Designing an antibody Fv against arsenate reductase

The target is a bacterial arsenate reductase: MKATIYHNPNCGTSRKTLEILRNGGAEVRVIEYLKTPPSREELMRLYERGGITPREGLRAKEALARELGLTDPDVADGAILDAMMEHPILIQRPLVETEKGVKLCRPQDEVRELL

The starting heavy (HC) and light (LC) chains, each numbered sequentially: VH: DVQLQESGPSLVKPSQTLSLTCSVTGDSITSGSRSWIRKFPGNRLEYMGYVLSSGLTVYNPSLKSRISITRDTSKNQYYLDLNSVTTEDTATYYCANLRKGYWGQGTLVTVSA VL: DIVLTQSPATLSVTPGNSVSLSCRASQSVEVILHWYQQKSHESPRLLIKYADVLESGIPSRFRGRGRGTRFRLSINSVETEDFGMYFCQQLRSLPYTFGGGTKLEIK

Here is the predicted structure of the unmutated complex.
């Protein structure tokens, strides 16, 4: 089975998710989204397929999220998504797509539902 | 054919407000972030701030409350206002879309009595 | 603020030789570092984004590498059109910051 992971090698959860995918025998495509960020359209497609709102996909603990005021619950999802396009560091990871769906794998064991 | 062009006064007196316009052609100003950057004598570059597609503004803290970035989508223009200028604000000012790598040609603004 | 230190300040080279420019960050910027070229009386020109991704239209003799705090821009077989200033910029943390530049000049 084929899997795509939006990966950050400096993130423990991202590394552990990748390990689970490989140990599960998936043919894994690794995207370092900080270098090759998804387009706005692609990220929206992934979030829609996974039932994930942009707010749920936001790295809310990242200092930049507070500095931009994105943690305010009145901020619209579109504004969060626009900020992610300017600052890919704001995109929560790892995001994984397989033929079974899309999931934000935090904790990493949630990836097992896509295998 | 995306072009950005800065316009405004080349000379501003101390304590006044420096006001610049960036006129954009070939692209919508709402299709990405729109930035202001300045280059001081001696080649030091300073990022001043931006406005996102959503209208959210972000400013360099070194400019505190002196800076304002606004836009007029019907004219496809965005603006810089820098209040209470001193001679230390003398610089070449650029407007830019950093995500797409487009910069205006820059405009030198001198702050002098 | 994240300080970017570029070295050397000036680099003299004979056309045809290769050079490497350094940019060091005071704290990790991961891969969120860009390289610009600025010739006299011109606007900055984006060369490399995200440490190692060549911008469209930029000659393949330019190559970026690095991650974390240490970055390099290489120019293989320098051409006369390559002389000018080179700046790195980090976009990891606000405020965005630029390095002080490296002047590439003819030897």
């Amino acid at each position: 089975m084929k899997a795509t992971i939006y990966h950050n090698p400096n993130c423990g959860t991202s590394r552990k998710t990748l390990e689970i995918l490989r140990n599960g025998g998936a043919e894994v495509r690794v995207i370092e989204y900080l270098k090759t960020p998804p387009s706005r359209e692609e990220l929206m497609r992934l979030y829609e397929r996974g039932g994930i709102t942009p707010r749920e996909g936001l790295r809310a603990k990242e200092a930049l999220a507070r500095e931009l005021g994105l943690t305010d619950p009145d901020v619209a999802d579109g504004a969060i998504l626009d900020a992610m396009m300017e600052h890919p560091i704001l995109i929560q990871r790892p995001l994984v797509e397989t033929e079974k769906g899309v999931k934000l794998c935090r904790p990493q064991d949630e990836v097992r539902e896509l295998l | 054919d995306v072009q950005l062009q800065e316009s405004g006064p080349s000379l501003v007196k101390p304590s006044q407000t420096l006001s610049l316009t960036c006129s954009v052609t070939g692209d919508s100003i709402t299709s990405g972030s729109r930035s202001w950057i300045r280059k001081f004598p001696g080649n030091r570059l300073e990022y001043m701030g931006y406005v996102l597609s959503s209208g959210l503004t972000v400013y360099n803290p070194s400019l505190k409350s002196r800076i304002s970035i606004t836009r007029d989508t019907s004219k496809n223009q965005y603006y810089l206002d820098l209040n209470s200028v001193t001679t230390e604000d003398t610089a070449t000012y650029y407007c830019a879309n950093l995500r797409k790598g487009y910069w205006g040609q820059g405009t030198l603004v001198t702050v002098s009595a | 603020d994240i300080v970017l230190t570029q070295s050397p300040a000036t680099l003299s080279v004979t056309p045809g030789n290769s050079v490497s420019l350094s940019c060091r960050a005071s704290q990790s910027v991961e891969v969120i570092l860009h390289w610009y070229q600025q010739k006299s009386h011109e606007s900055p020109r984006l060369l490399i984004k995200y440490a190692d991704v060549l911008e469209s239209g930029i000659p393949s003799r330019f190559r970026g590498r690095g991650r974390g705090t240490r970055f390099r821009l290489s120019i293989n077989s320098v051409e006369t059109e390559d002389f000018g200033m080179y700046f790195c910029q980090q976009l990891r943390s606000l405020p965005y910051t630029f390095g002080g530049g490296t002047k590439l000049e003819i030897k």

Every structure and binding effect here is inferred by computation rather than observed.

1. We check HC Leu56Ile in silico, and it looks like a binding upgrade. In CDR-H2, leucine packs against the target's helical Leu68, whereas isoleucine grazes both Leu68 and Leu70. Its branched shape may suit this hydrophobic patch, though such light contacts hardly explain the gain. This becomes our working design.

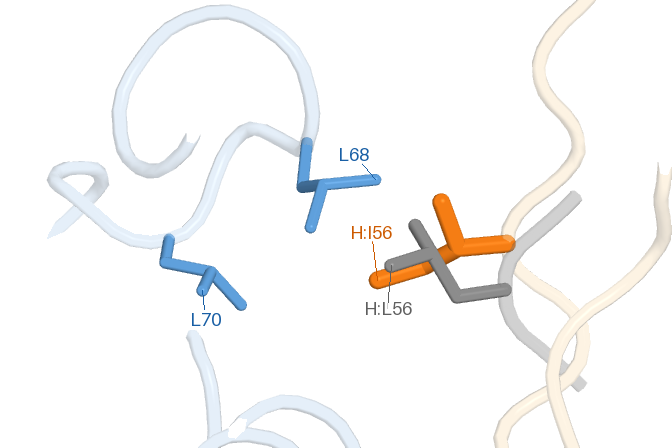
HC Leu56Ile beside target Leu68 and Leu70, with the old side chain gray, the new one orange and target residues blue. Dashes in these pictures mark polar contacts in a single prediction; the text counts only contacts that most of the models share.

2. HC Ser53Gly + LC Asp52Tyr versus the working design: weaker, by prediction. HC position 53 skims target Asp82 either way, and the backbone of HC Ser54 gains a hydrogen bond to that aspartate. In CDR-L2, Asp52 forms a salt bridge with target Lys35, while neutral tyrosine only packs against it. The lost charge pair is a plausible cost, and we keep neither substitution.

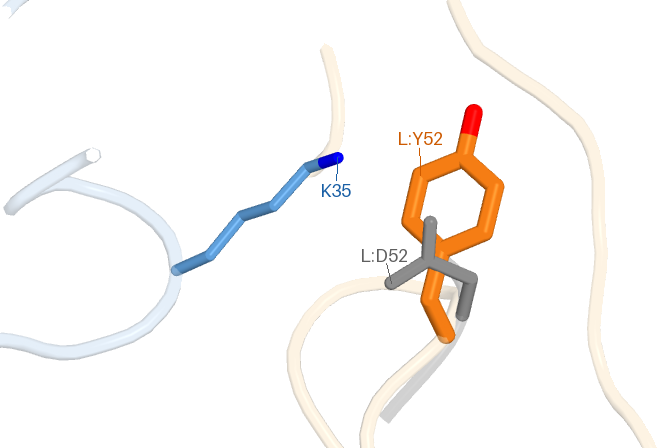
LC Asp52Tyr with target Lys35.

3. If LC Asp52Tyr alone is engineered in, the target is expected to find a far looser partner. No reliable pose emerges, so we cannot read the new contacts. With the substitution isolated, we can infer that the Lys35 loop prefers a small, negative partner to a bulky ring. Asp52 stays.

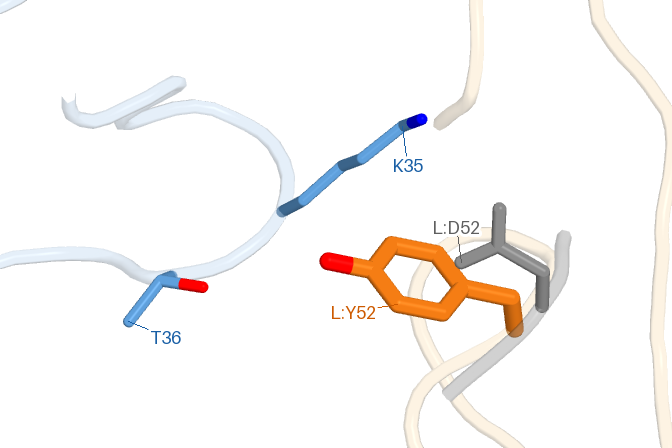
LC Asp52Tyr near target Lys35 and Thr36.

4. It seems that HC Ser33Lys + LC Leu94Phe is highly unfavorable to predicted binding. In the working design, Ser33 of CDR-H1 hydrogen-bonds to target Glu86, and Leu94 of CDR-L3 rests on target Leu64. Both replacements are larger and might crowd the interface, but without a trustworthy pose we cannot divide the blame. We drop both.

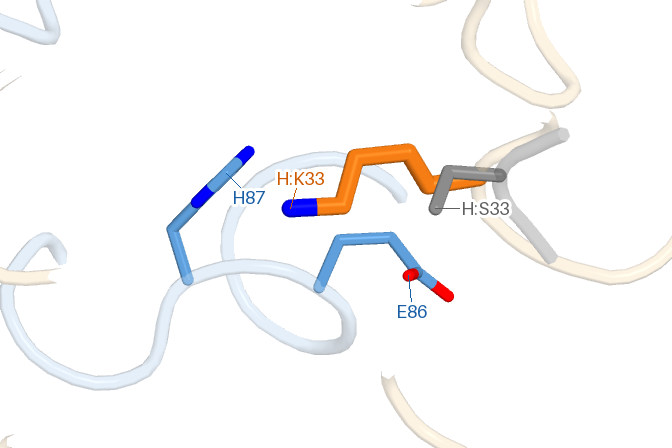
HC Ser33Lys near target Glu86 and His87.

5. The LC Leu94Ala variant is predicted to bind far less avidly than the working design. Alanine loses target Leu64 and holds no steady contact, presumably because a methyl group cannot reach that helix. Elsewhere, LC Tyr50 picks up target Leu34 as LC Glu30 loses it, and LC Val53 meets target Lys35. These shifts do not compensate, so Leu94 stays.

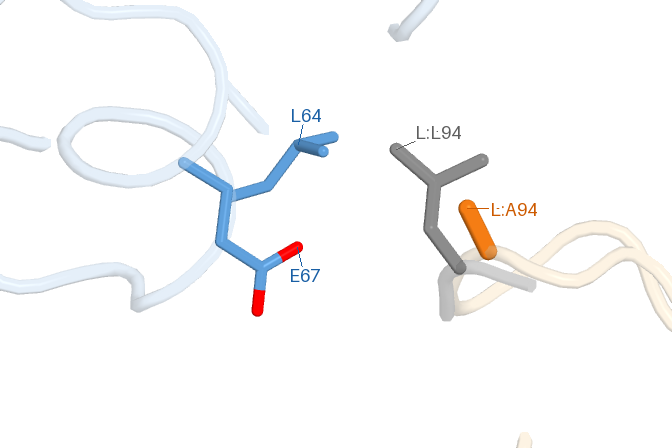
LC Leu94Ala facing target Leu64 and Glu67.

6. Checked in silico, HC Arg99Pro + LC Leu94Ala looks like a downgrade. Arg99, in CDR-H3, engages target Glu86 through packing, a salt bridge and a hydrogen bond to its backbone; proline merely brushes it. Ala94 gives up target Leu64 and just reaches Glu67. HC Ile56, LC Tyr50 and LC Asp52 gain packing on target Leu68, Leu34 and Lys35, respectively, which may be why the loss is milder than with alanine alone. Neither substitution is kept.

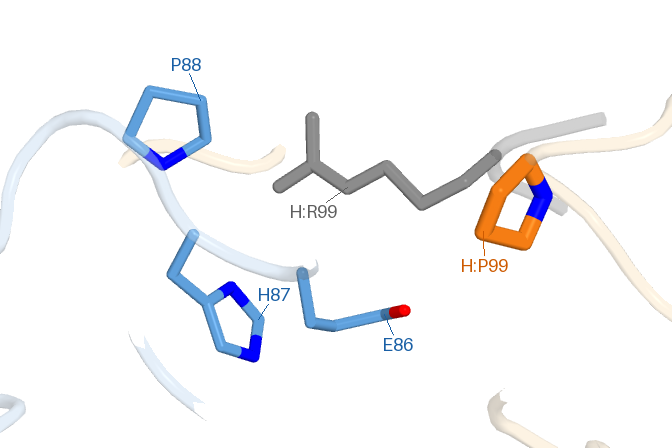
HC Arg99Pro near target Glu86, His87 and Pro88.

7. LC Glu30Asp + LC Asp52Tyr versus the working design: much weaker in the model. In CDR-L1, the shorter acid moves its hydrogen bond from target Asn8 to Asn10 and still packs on Leu34. Tyr52 again trades the salt bridge to target Lys35 for packing. Tyrosine is the likelier culprit, given its effect alone, and we discard the pair.

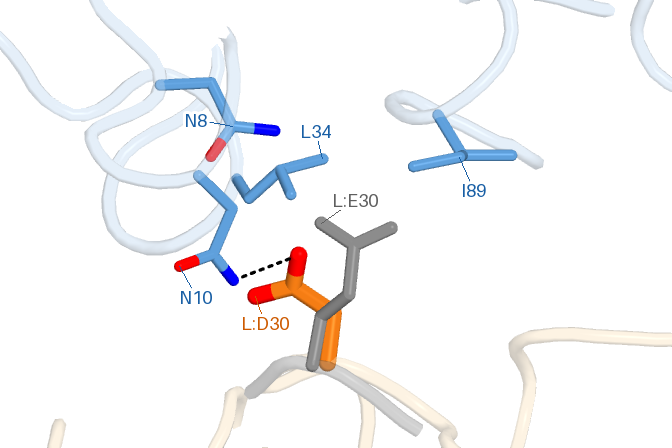
LC Glu30Asp with target Asn8, Asn10, Leu34 and Ile89.

8. If HC Arg99Ile + LC Glu30Asp + LC Asp52Tyr is built in, the target should, by prediction, find a much looser partner. The variant removes the charges paired with target Glu86 and Lys35 and shortens the partner of Asn8. It yields no dependable pose, and Tyr52 could account for that by itself. The working design stands.

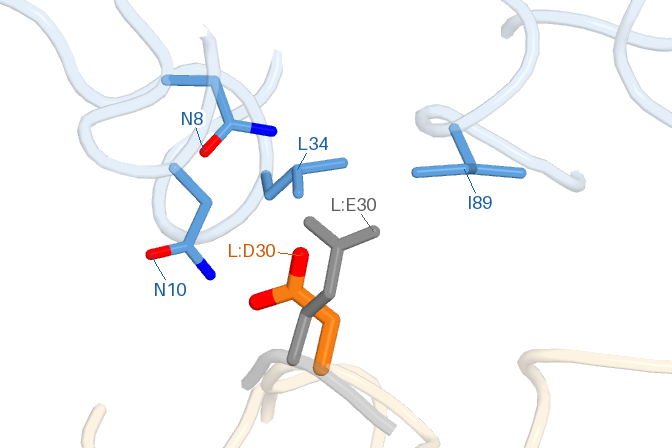
LC Glu30Asp, one of this variant's substitutions, near target Asn8, Asn10, Leu34 and Ile89.

9. HC Arg99Ile + LC Asp52Tyr seems, in computation, strongly unfavorable to binding. With LC Glu30 left intact, the pose is still uncertain, and the same salt bridges to target Glu86 and Lys35 are forfeited. Since Tyr52 is so costly alone, we learn little about isoleucine. We keep neither.

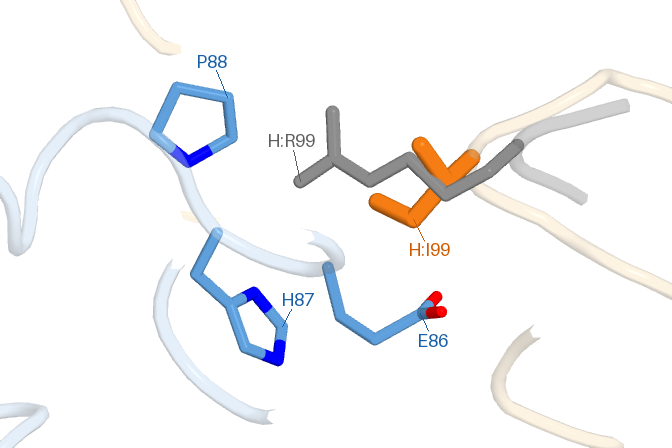
HC Arg99Ile near target Glu86, His87 and Pro88.

10. The HC Arg99Ile + LC Glu30Asp variant is expected to bind about as well as the working design. Ile99 retains only packing on target Glu86, while Asp30 preserves the contacts with target Asn8 and Leu34. HC Ser33 gains a backbone hydrogen bond with Glu86, and LC Leu94 reaches target Glu67; HC Leu52 and Ser54 lose packing on target Glu86 and Ala79, respectively. So the arginine's salt bridge appears dispensable here, and Tyr52 probably drove the losses in variants 7 to 9. The working design is unchanged.

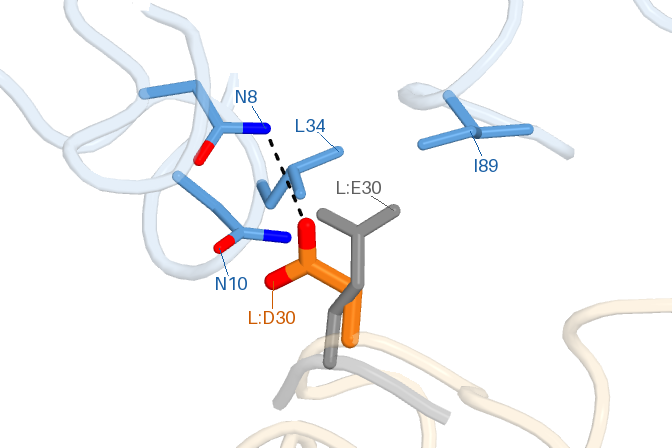
LC Glu30Asp among target Asn8, Asn10, Leu34 and Ile89.

11. We check HC Tyr50Ile + LC Glu30His in silico, and it looks like a severe downgrade. Tyr50, in CDR-H2, packs on target Leu68 and His87 and hydrogen-bonds to the latter, a bond isoleucine's side chain cannot make. His30 removes the acid facing target Asn8. Either change could matter, and no credible pose is available to help us decide. Both are set aside.

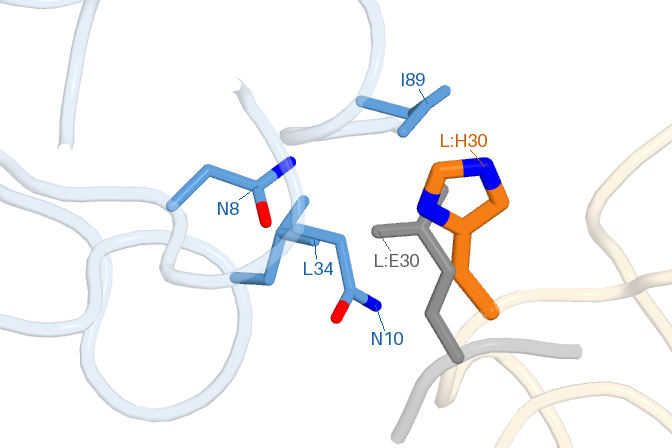
LC Glu30His near target Asn8, Asn10, Leu34 and Ile89.

12. HC Ser53Gly + LC Glu30Asp versus the working design: predicted stronger. Gly53 still skims target Asp82, and the HC Ser54 backbone hydrogen-bonds to it, as in variant 2. Glycine's flexibility may allow that geometry. Asp30 exchanges target Asn8 and Leu34 for a hydrogen bond to Asn10. LC Tyr50 takes up Leu34 and LC Val53 meets target Lys35, while LC Arg92 leaves target Ile89. Neither substitution is isolated, and both enter the working design.

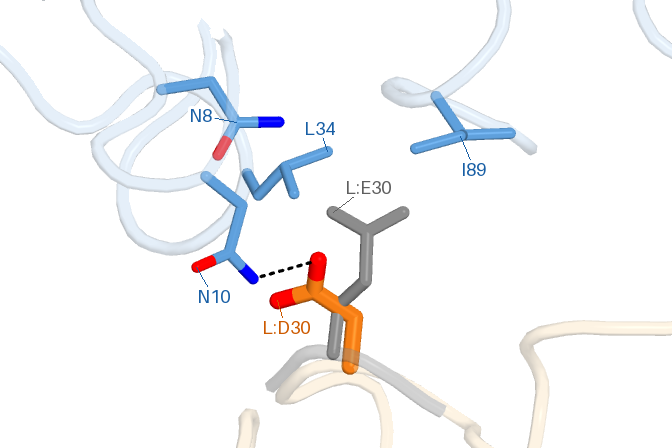
LC Glu30Asp beside target Asn8, Asn10, Leu34 and Ile89.

13. If LC Leu94Phe is introduced, the target is predicted to find a far looser partner. Phenylalanine leaves target Leu64 and settles on nothing else. LC Tyr96 also loses its hydrogen bond to target Glu86, and LC Val53 slips off target Lys35. Together with alanine, this suggests that the site needs leucine's size and shape, beyond hydrophobicity alone. We retain Leu94.

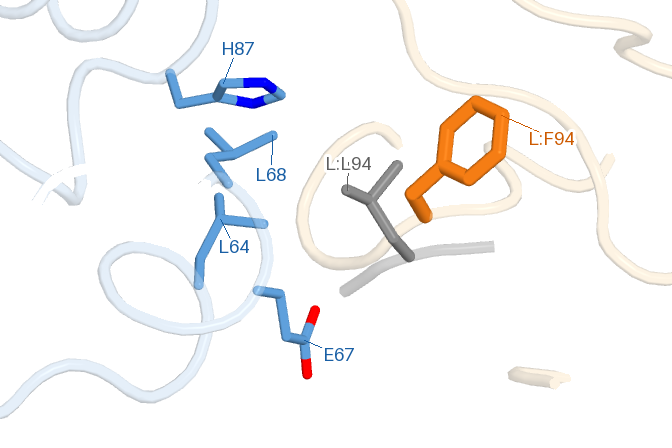
LC Leu94Phe near target Leu64, Glu67, Leu68 and His87.

14. It seems that HC Val58Ser + HC Arg99Ile + LC Glu55Gln is favorable to modelled binding. CDR-H2 position 58 grazes target Leu68 before and after, and CDR-L2 position 55 has no steady contact either way. Arg99, by now hydrogen-bonded only to the backbone of target Met85, gives way to isoleucine packing on Glu86. HC Ser33 loses packing on Glu86, and LC Tyr50 on target Leu34. These contacts do not clearly explain the gain or single out a cause. All three substitutions are carried forward.

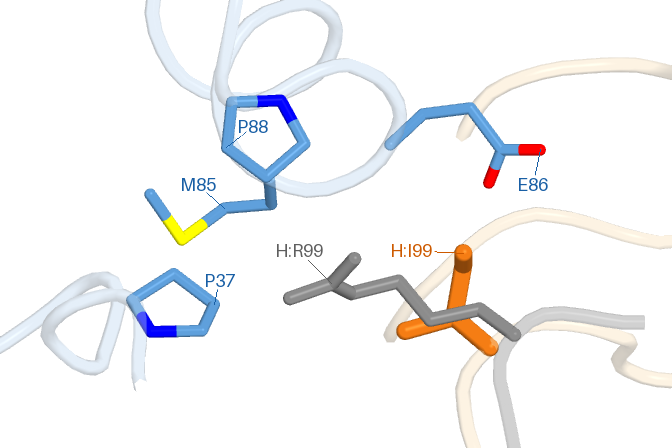
HC Arg99Ile with target Pro37, Met85, Glu86 and Pro88.

15. The LC Asp30Leu variant is computed to bind much less avidly than the working design. Leucine cannot make aspartate's hydrogen bond to target Asn10, and only brushes Ile89. HC Tyr50 also loses packing on target Leu68 and His87, and LC Asp52 on target Lys35. The polar contact may help hold the whole Fv in register, and Asp30 stays.

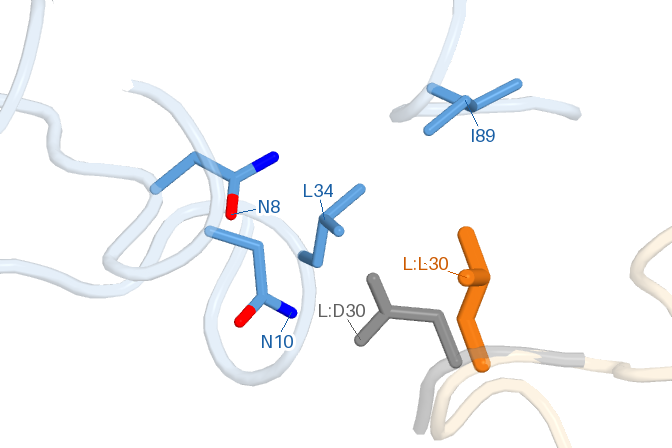
LC Asp30Leu near target Asn8, Asn10, Leu34 and Ile89.

The best design is variant 14, carrying HC Ser53Gly + Leu56Ile + Val58Ser + Arg99Ile and LC Glu30Asp + Glu55Gln. It has a confidently modelled interface and is predicted to bind far better than the start.

Its sequence is: VH: DVQLQESGPSLVKPSQTLSLTCSVTGDSITSGSRSWIRKFPGNRLEYMGYVLGSGITSYNPSLKSRISITRDTSKNQYYLDLNSVTTEDTATYYCANLIKGYWGQGTLVTVSA VL: DIVLTQSPATLSVTPGNSVSLSCRASQSVDVILHWYQQKSHESPRLLIKYADVLQSGIPSRFRGRGRGTRFRLSINSVETEDFGMYFCQQLRSLPYTFGGGTKLEIK

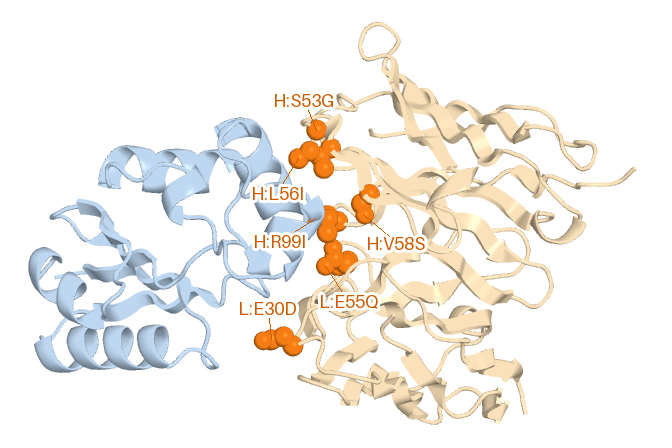
The final complex, with the target pale blue, the binder pale orange and side chains that differ from the start as orange spheres.

So what does this target want? The predictions most clearly favor three LC side chains: Asp52 paired with target Lys35, a medium-sized aliphatic Leu94 against target Leu64, Glu67 and His87, and an acid at position 30 hydrogen-bonding to the target's Asn8–Asn10 loop.

The modelled interface also centers on target Glu86 and His87, which take hydrogen bonds from HC Ser33, HC Tyr50 and LC Tyr96, and packing from both tyrosines and HC Leu52. HC position 99 accepts isoleucine in place of arginine in suitable combinations. Nearby, the predictions favor HC Ile56 by target Leu68 and, less certainly, HC Gly53 beside the backbone bond to target Asp82. LC Arg67 and Arg92 form salt bridges with target Glu32 and Glu62, though neither arginine is varied here.

The predictions argue against tyrosine at LC 52, alanine or phenylalanine at LC 94, and leucine at LC 30. HC Lys33, HC Pro99, HC Ile50 and LC His30 appear only in unfavorable combinations, so their individual effects remain open.